An arginine at the start of a helix marks this site on the target, a JAB domain-containing protein from Methylobacterium. Beyond it, the helix presents a leucine, several alanines and a lysine, next to a loop rich in further arginines.

Target sequence: MTRLAIPRRLLELCVAAADAALPHEEGGILLGSRDGRGDRFVRHVIGSGPGARRARTWLEVDHDWQNRRIRDLADRGGDVAFLADWHSHPDATDAALSRLDVATLAKLAGFTPLGCPDPAMMILFRGADGWRAGAWRLAPGARRPRGVAPVGVEVVDEVTP

The binder is an 83-residue miniprotein that faces the site with four strands and their adjoining loops.

Starting binder sequence: MIKVEVIVRKDASILVYFNEDGPPEYFIYLYDDGELEVETNDDEVLLEGKGEKYIEYFELAKNSDKLTKEEIIEIAEKILEEL

Co-folded model of the target and the binder:
């Protein structure tokens, strides 16, 4: 199972945004780098943007704003490969994907002009003790909408000198 | 008026929206062997079949960049009449 490694500070930004958006979905993009094994190392979190439209079970991000944010980060010389979509399911108790989520993942895998092979989707959901995260990718050779495979979410504690 | 979105991979998908501010009402999946599935956002399968007519719909959807929005909507509506 491949990993999505996310610094705790960055996951906490996603959680804070998801919590602030209740009862609506919130989300955005995870950027960073990949290694030769296909593990994903998150370096940046991008939100949904000021033009985003949010509902209890649906989110439309501000794509133009997100693209400008990606470009700005790239101009600073950072690791800005597209790794994953992230968003919250405020009424869910697991990381299950809706049919629209699977369709979105398929669209990201098949068409992105950024050349994003094998993108992930990270879902924030409500556990007993607060927000939890799970992640998915398209299963290799999947034909049908239920062809997803888990991606392990690993929270990394940063050590700052 | 309905809104449609088409996603093309090896299969072709037509997403049918009745509400611009919500998820699609129907997900239409078409395959090159003439299989067809229509599902809801909650994974309820409404229609499942196989036939030569669905191959024609698949080819049209796969080439949807050559169609108008109205033509794509008409394809979706014809498929949904079978529900």
């Amino acid at each position: 199972m491949t990993r999505l490694a996310i610094p705790r500070r960055l996951l906490e930004l996603c959680v804070a945004a998801a919590d602030a958006a209740l009862p609506h979905e919130e989300g955005g993009i995870l950027l960073g780098s990949r290694d030769g094994r296909g593990d994903r190392f998150v370096r940046h979190v991008i939100g949904s943007g000021p033009g985003a439209r949010r509902a209890r079970t649906w989110l439309e991000v501000d794509h133009d704003w997100q693209n400008r944010r990606i470009r700005d980060l790239a101009d600073r010389g950072g690791d800005v490969a597209f790794l994953a979509d992230w968003h919250s399911h405020p009424d869910a108790t697991d990381a299950a994907l809706s049919r629209l989520d699977v369709a979105t993942l398929a669209k990201l895998a098949g068409f992105t002009p950024l050349g994003c092979p094998d993108p992930a989707m990270m879902i924030l959901f409500r556990g007993a003790d607060g927000w939890r995260a799970g992640a998915w990718r398209l299963a290799p050779g999947a034909r049908r909408p239920r062809g997803v495979a888990p991606v392990g979410v690993e929270v990394v504690d940063e050590v700052t000198p | 008026m309905i809104k449609v979105e088409v996603i093309v991979r090896k299969d072709a998908s037509i997403l049918v929206y009745f509400n611009e501010d919500g998820p699609p009402e129907y997900f239409i999946y078409l395959y090159d062997d003439g299989e067809l599935e229509v599902e809801t956002n909650d994974d309820e399968v409404l229609l499942e079949g196989k036939g030569e007519k669905y191959i024609e719909y698949f080819e049209l959807a796969k080439n949807s960049d050559k169609l108008t929005k109205e033509e794509i909507i008409e394809i979706a509506e014809k498929i949904l009449e079978e529900l």

All structures and binding outcomes here are computed predictions, with no affinity measurements behind them. Each candidate adds mutations to the reference, the best binder so far, and is compared with it. The starting design is the first reference.

## Candidate 1

Q: The binder's G22 lies in a loop, where its backbone hydrogen-bonds to the target's W58. What does G22D do?

A: Computed binding goes down. No reliable bound arrangement emerges, so the new contacts are unknown. Glycine allows backbone angles that other residues resist, and this loop may need that freedom.

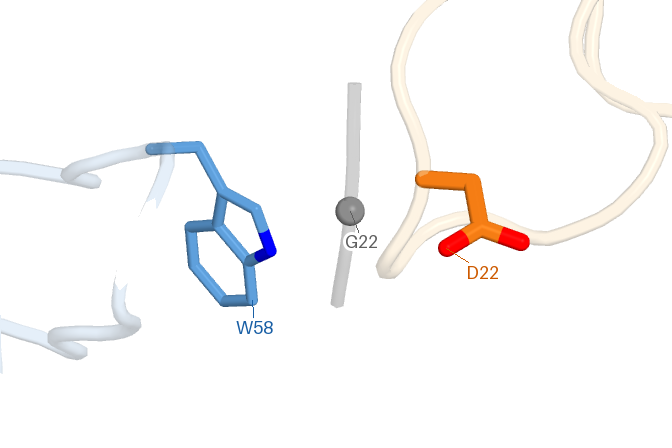
G22D beside the target's W58, with the old side chain in gray, the new one in orange and target residues in blue. Here and below, any dashes link polar atoms that lie close in one sampled model; the description keeps to bonds found in a majority of the models.

## Candidate 2

Q: Besides G22 and its bond to target W58, the binder has F27 on strand 3, against target R99 and L100, and E37 on strand 4, salt-bridged to target R144. How does G22I+F27D+E37D fare?

A: Computed binding drops, and the binder cannot be placed with confidence. Swapping an aromatic ring for a charge beside a leucine is a plausible cost, but the three effects are not separated here.

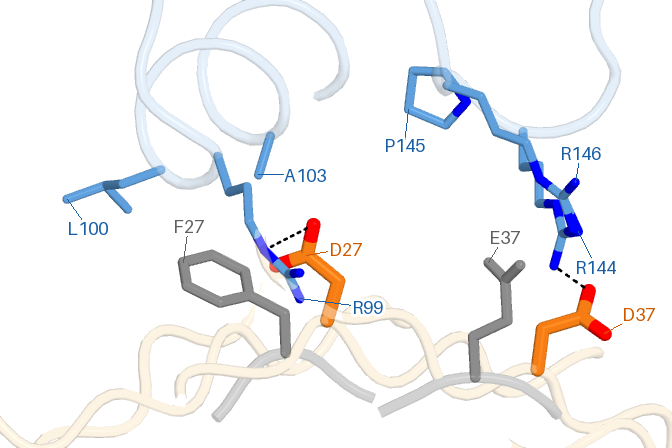
E37D and F27D with the target's R99, L100, A103 and R144 to R146.

## Candidate 3

Q: On strand 4, the binder's E35 forms a salt bridge with the target's R143. What follows from E35K?

A: This mutation takes computed binding down and leaves the complex uncertain. Lysine puts a positive charge beside the target's arginine-rich loop, probably turning attraction into repulsion.

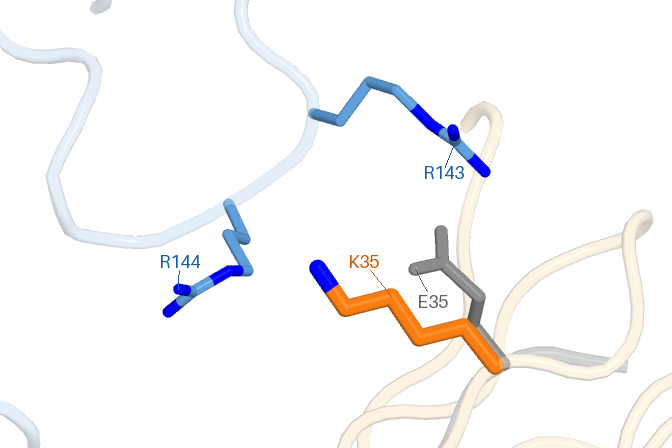
E35K near the target's R143 and R144.

## Candidate 4

Q: In the binder's loops, D11 grazes target R143, P24 rests on target L100, and N41 hydrogen-bonds to the backbone of target R99 and L100. What is the effect of D11Q+P24I+N41Q?

A: Computed binding falls, with no dependable placement on the target. Losing proline's rigidity or lengthening the amide side chain at 41 could disturb the fit around L100, though no single mutation can be blamed.

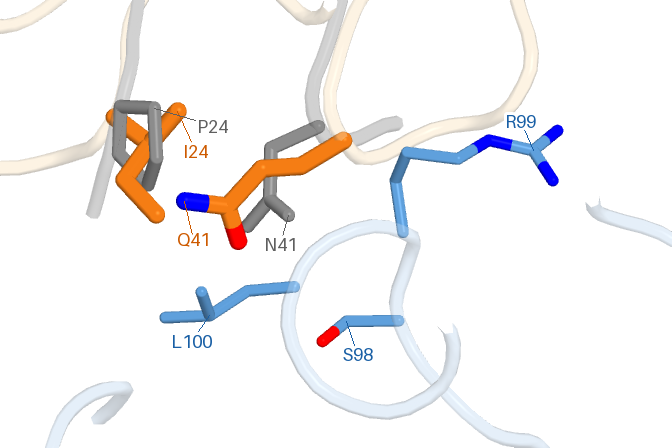
N41Q and P24I, overlaid on the earlier design's pose, with the target's S98, R99 and L100.

## Candidate 5

Q: The binder's N41 holds the target backbone at R99 and L100, where the helix begins. What happens with N41D alone?

A: Computed binding goes down, and the way the partners meet is unresolved. Aspartate is nearly the same shape as asparagine, so the neutral amide, which can both donate and accept hydrogen bonds, seems to matter.

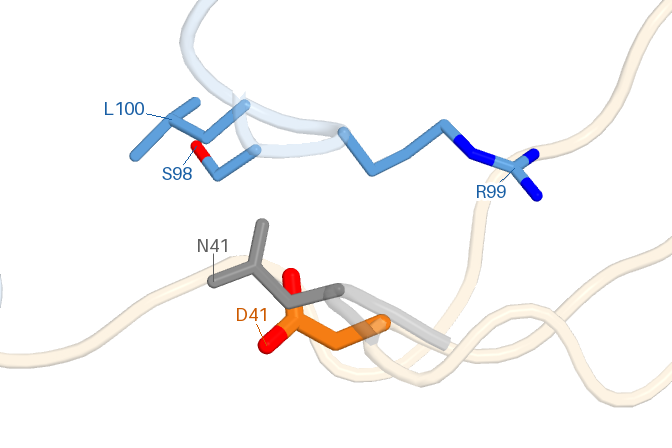
N41D beside the target's S98, R99 and L100.

## Candidate 6

Q: The binder's E37 reaches from strand 4 to pair with the target's R144. How does E37D do by itself?

A: Computed binding is about level, and the reference stays. D37 keeps the salt bridge, while binder P23 loses contact with target W58. The shorter acid apparently suffices, which suggests that candidate 2's loss involves its other mutations.

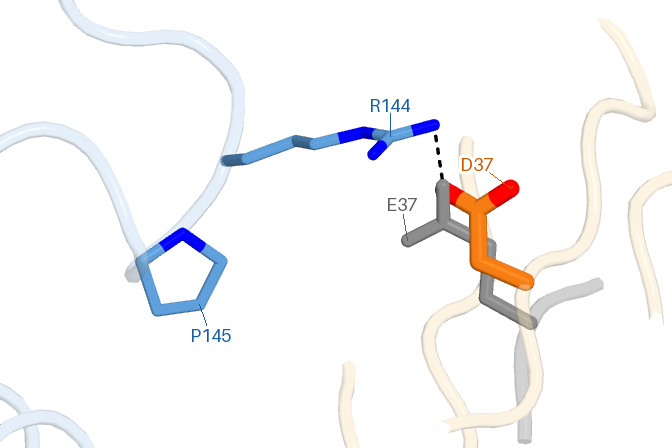
E37D with the target's R144 and P145.

## Candidate 7

Q: E74, on the binder's second helix, has no lasting contact with the target. What does E74K do?

A: Computed binding holds steady, and the mutation is not kept. K74 makes no lasting contact either. Unlike E35K, this charge reversal is probably too far from the interface to matter.

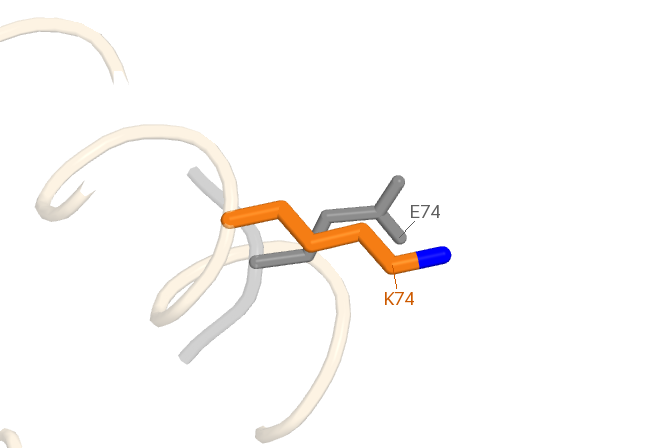
E74K, with no target residue near enough to draw.

## Candidate 8

Q: On strand 1, the binder's R9 lies against the target's A106. What comes of R9W?

A: Computed binding goes up sharply, and this candidate becomes the reference. W9 touches target A106, A109, L138, R144 and P145, although binder P23 leaves target W58. The broad indole ring likely fills a largely nonpolar patch between the target's helix and loop. Removing a positive charge near so many arginines may also help.

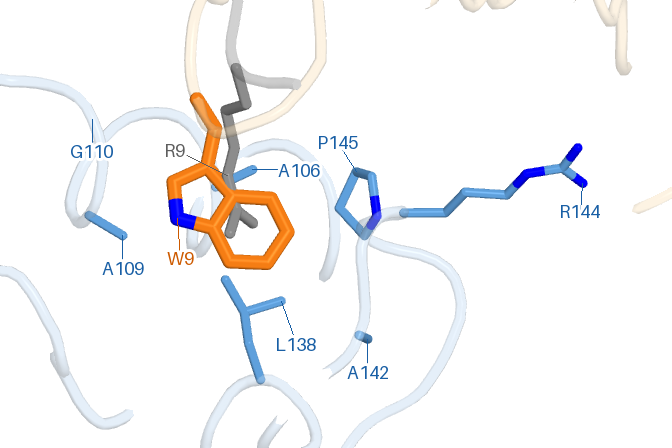
R9W among the target's A106, A109, L138, R144 and P145.

## Candidate 9

Q: The binder's W9 now spans that patch, while D21 in a loop and E35 on strand 4 form salt bridges with target R53 and R143, respectively. How does W9D+D21Y+E35D compare?

A: Computed binding declines. D9 has no stable target contact. Y21 hydrogen-bonds to R53 and lies against it and target W58, binder G22 and P23 also engage W58, and D35 keeps its bridge. The likeliest reading is that the added loop contacts cannot make up for the missing tryptophan.

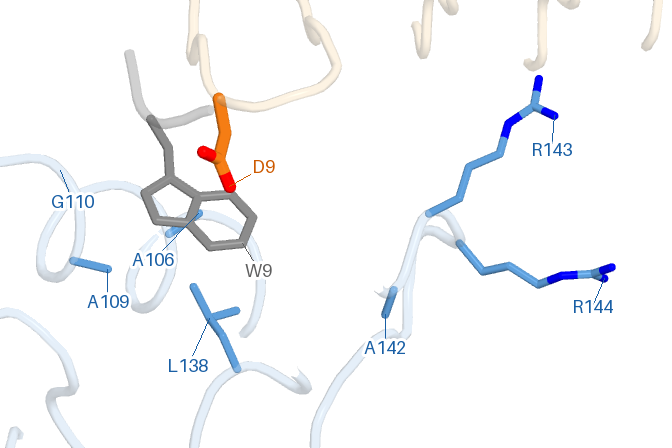
W9D with the target's A106, A109, L138, R143 and R144.

## Candidate 10

Q: The binder's W9 covers the nonpolar patch, Y31 on strand 3 touches target R143 and hydrogen-bonds to R144, and E39 on strand 4 pairs with target R99 and R146. What does W9L+Y31W+E39S bring?

A: Computed binding barely moves, so the reference stands. L9 reaches only target A106 and A109, W31 lies against R143 and R144, and S39 hydrogen-bonds to R99. Binder E37 switches its salt bridge from R146 to R99. Leucine may preserve enough nonpolar contact, or the other mutations may offset a loss.

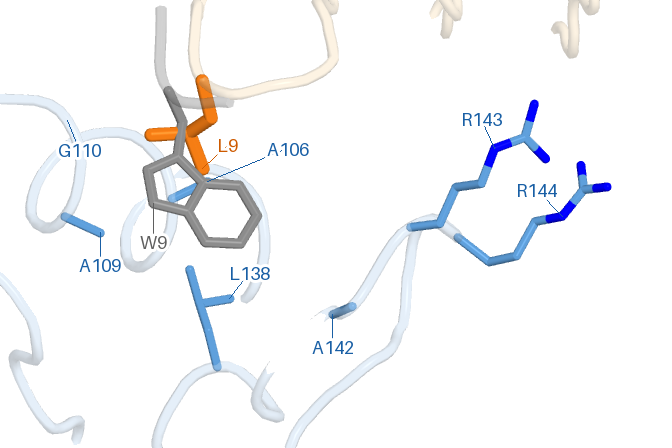
W9L facing the target's A106, A109, L138, R143 and R144.

## Candidate 11

Q: The binder's Y17, on strand 2, only brushes the target's L100. What is the result of Y17L?

A: Computed binding goes down steeply. L17 has no persistent target contact, and binder N41 loses its hydrogen bond to the L100 backbone. Meanwhile, binder I14 gains contact with target P145, and binder Y29 a hydrogen bond to target R99. These shifts hardly explain so large a loss; perhaps the tyrosine supports the shape of the binding face.

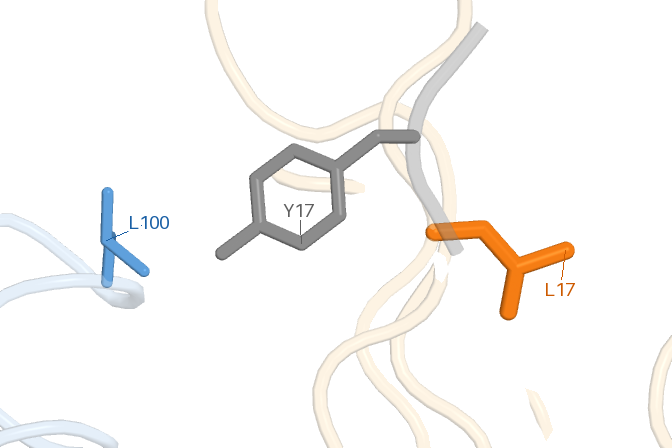
Y17L near the target's L100.

## Candidate 12

Q: S13, also on the binder's strand 2, makes no regular contact with the target. How does S13V fare?

A: Computed binding goes up, and S13V joins R9W in the reference. V13 itself stays off the target, but binder E5, W9 and A12 gain contacts with target K107, R143 and P145, respectively. Binder Y31, D33 and E35 let go of R143. Valine favors strand conformations, so it may act indirectly by settling this part of the sheet.

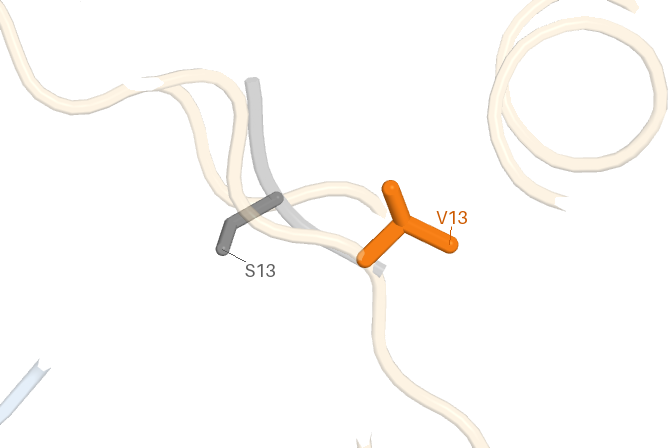
S13V, with no target residue within drawing range.

## Candidate 13

Q: The binder's V16 on strand 2 skims target L100, P24 sits against the same leucine, and Y29 on strand 3 contacts target R99 and R146. What does V16I+P24E+Y29F do?

A: Computed binding plunges, and no trustworthy complex is predicted. A charge beside L100 or the loss of the tyrosine hydroxyl could contribute. Candidate 4 also replaces P24 and loses ground, but neither case isolates the proline.

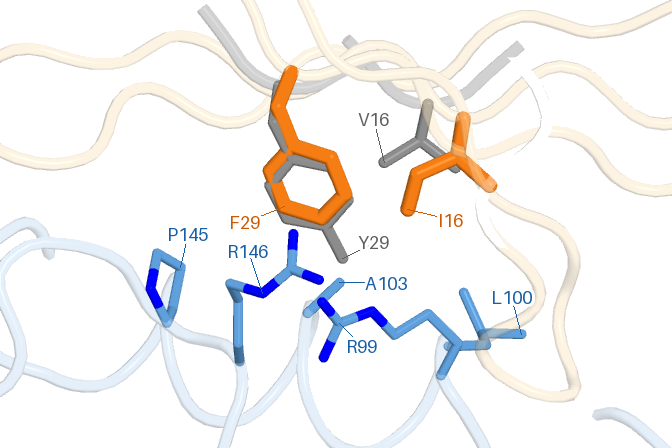
Y29F and V16I with the target's R99, L100, A103, P145 and R146.

## Candidate 14

Q: The binder's W9 lies between the target's helix and loop, G22 lightly touches target W58, and N41 bonds to the backbone of target L100. What follows from W9G+G22R+N41Q?

A: Computed binding goes far down, leaving the binder's position in doubt. Glycine removes the whole indole, arginine adds positive charge toward a basic surface, and glutamine may misplace the amide. Any of these could hurt, and their shares are unknown.

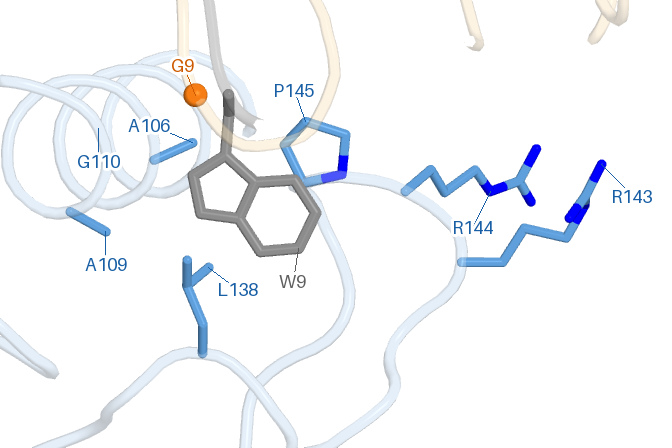
W9G with the target's A106, A109, L138 and R143 to P145.

## Candidate 15

Q: The binder's I73 belongs to its second helix and has no sustained target contact. What happens with I73V?

A: Computed binding is essentially unchanged, and the reference keeps I73. V73 also stays clear of the target, so trimming one methyl group here probably leaves the binding face as it is.

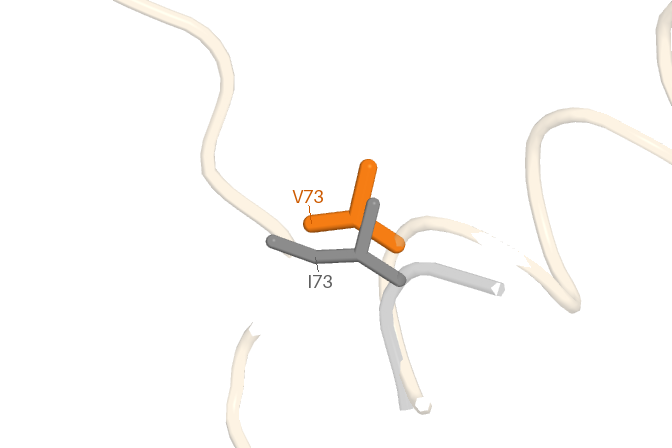
I73V, with no target residue close enough to show.

## Candidate 16

Q: The binder's F18 on strand 2 and E20 in the next loop lack steady target contacts, while P23 just grazes target T57 and W58. How does F18Y+E20D+P23E compare?

A: Computed binding rises, and all three mutations enter the reference. Y18 brushes target L100, while D20 and E23 make no lasting contact. Binder N41 gains a hydrogen bond to the backbone of target R99, and binder E5 loses its packing against target K107. That bond or the extra negative charge may help, but no one mutation can take the credit.

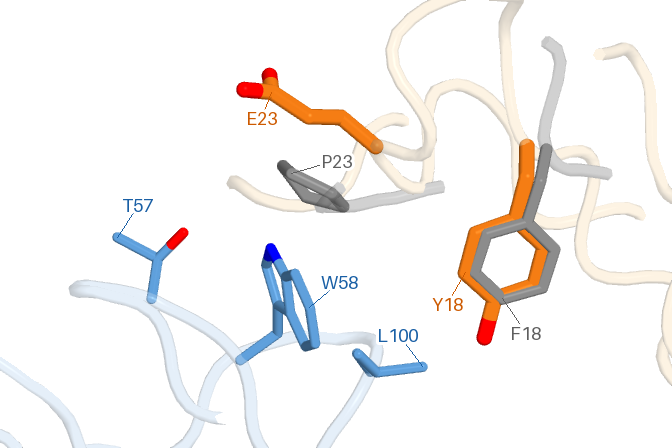
P23E and F18Y with the target's T57, W58 and L100.

## Candidate 17

Q: In this reference, the binder's E35 lies along the target's R144 and forms a salt bridge with it. What does E35Y do?

A: Computed binding goes down. Y35 still lies against R144, but without the bridge. Binder D33 also loses its bridge to R144 and, along with binder D32, pairs with target R143. Together with E35K, this suggests that position 35 is valuable for its negative charge.

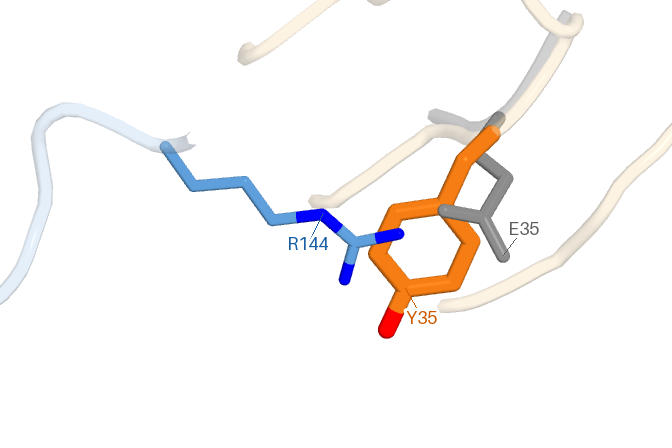
E35Y beside the target's R144.

## Candidate 18

Q: The binder's N41 bonds backbone to backbone with target R99 and makes further hydrogen bonds to the main chain of R99 and L100. What comes of N41V?

A: The mutation sends computed binding down. V41 scarcely reaches R99, binder Y29 loses contact with that arginine, and binder D33 loses its bridge to target R144. Valine's side chain cannot hydrogen-bond, which probably loosens the loop's hold on the start of the helix.

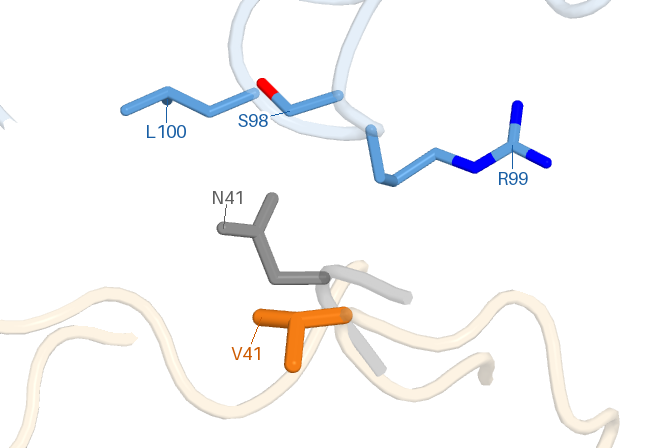
N41V with the target's S98, R99 and L100.

## What this target wants

The best design overall is candidate 16, which carries R9W+S13V+F18Y+E20D+P23E. Its computed binding is far above that of the starting design, and its interface is predicted with confidence.

Final binder sequence: MIKVEVIVWKDAVILVYYNDDGEPEYFIYLYDDGELEVETNDDEVLLEGKGEKYIEYFELAKNSDKLTKEEIIEIAEKILEEL

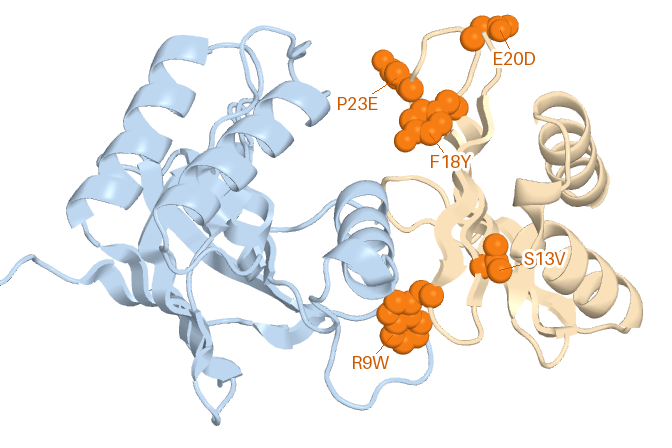
The whole final complex, with the target in pale blue, the binder in pale orange and the side chains that differ from the start as orange spheres.

The predictions favor a large nonpolar side chain at binder position 9, covering target A106, A109, L138 and P145. Tryptophan gives the largest gain, while leucine holds level in the company of two other mutations. Binder I7, I14, P24 and F27 extend the nonpolar surface around target L100 and A103, and the rings of binder Y29 and Y31 lie against target arginines.

They also favor an acidic edge. Binder D33 and E35 pair with target R144, binder E37 and E39 with target R146, and binder E39 and D43 with target R99. Across the sheet, binder E5 pairs with target K107. At binder position 41, asparagine is preferred for bonding to the backbone of target R99 and L100. Valine at binder position 13 and tyrosine at 17 appear to help indirectly, so a residue with little target contact is not necessarily free to change.

The predictions argue against lysine or tyrosine at binder position 35, aspartate or valine at 41, aspartate at 22 and leucine at 17. Less certainly, because the evidence comes from combined mutations, they discourage glycine or aspartate at 9, aspartate at 27 and replacing P24.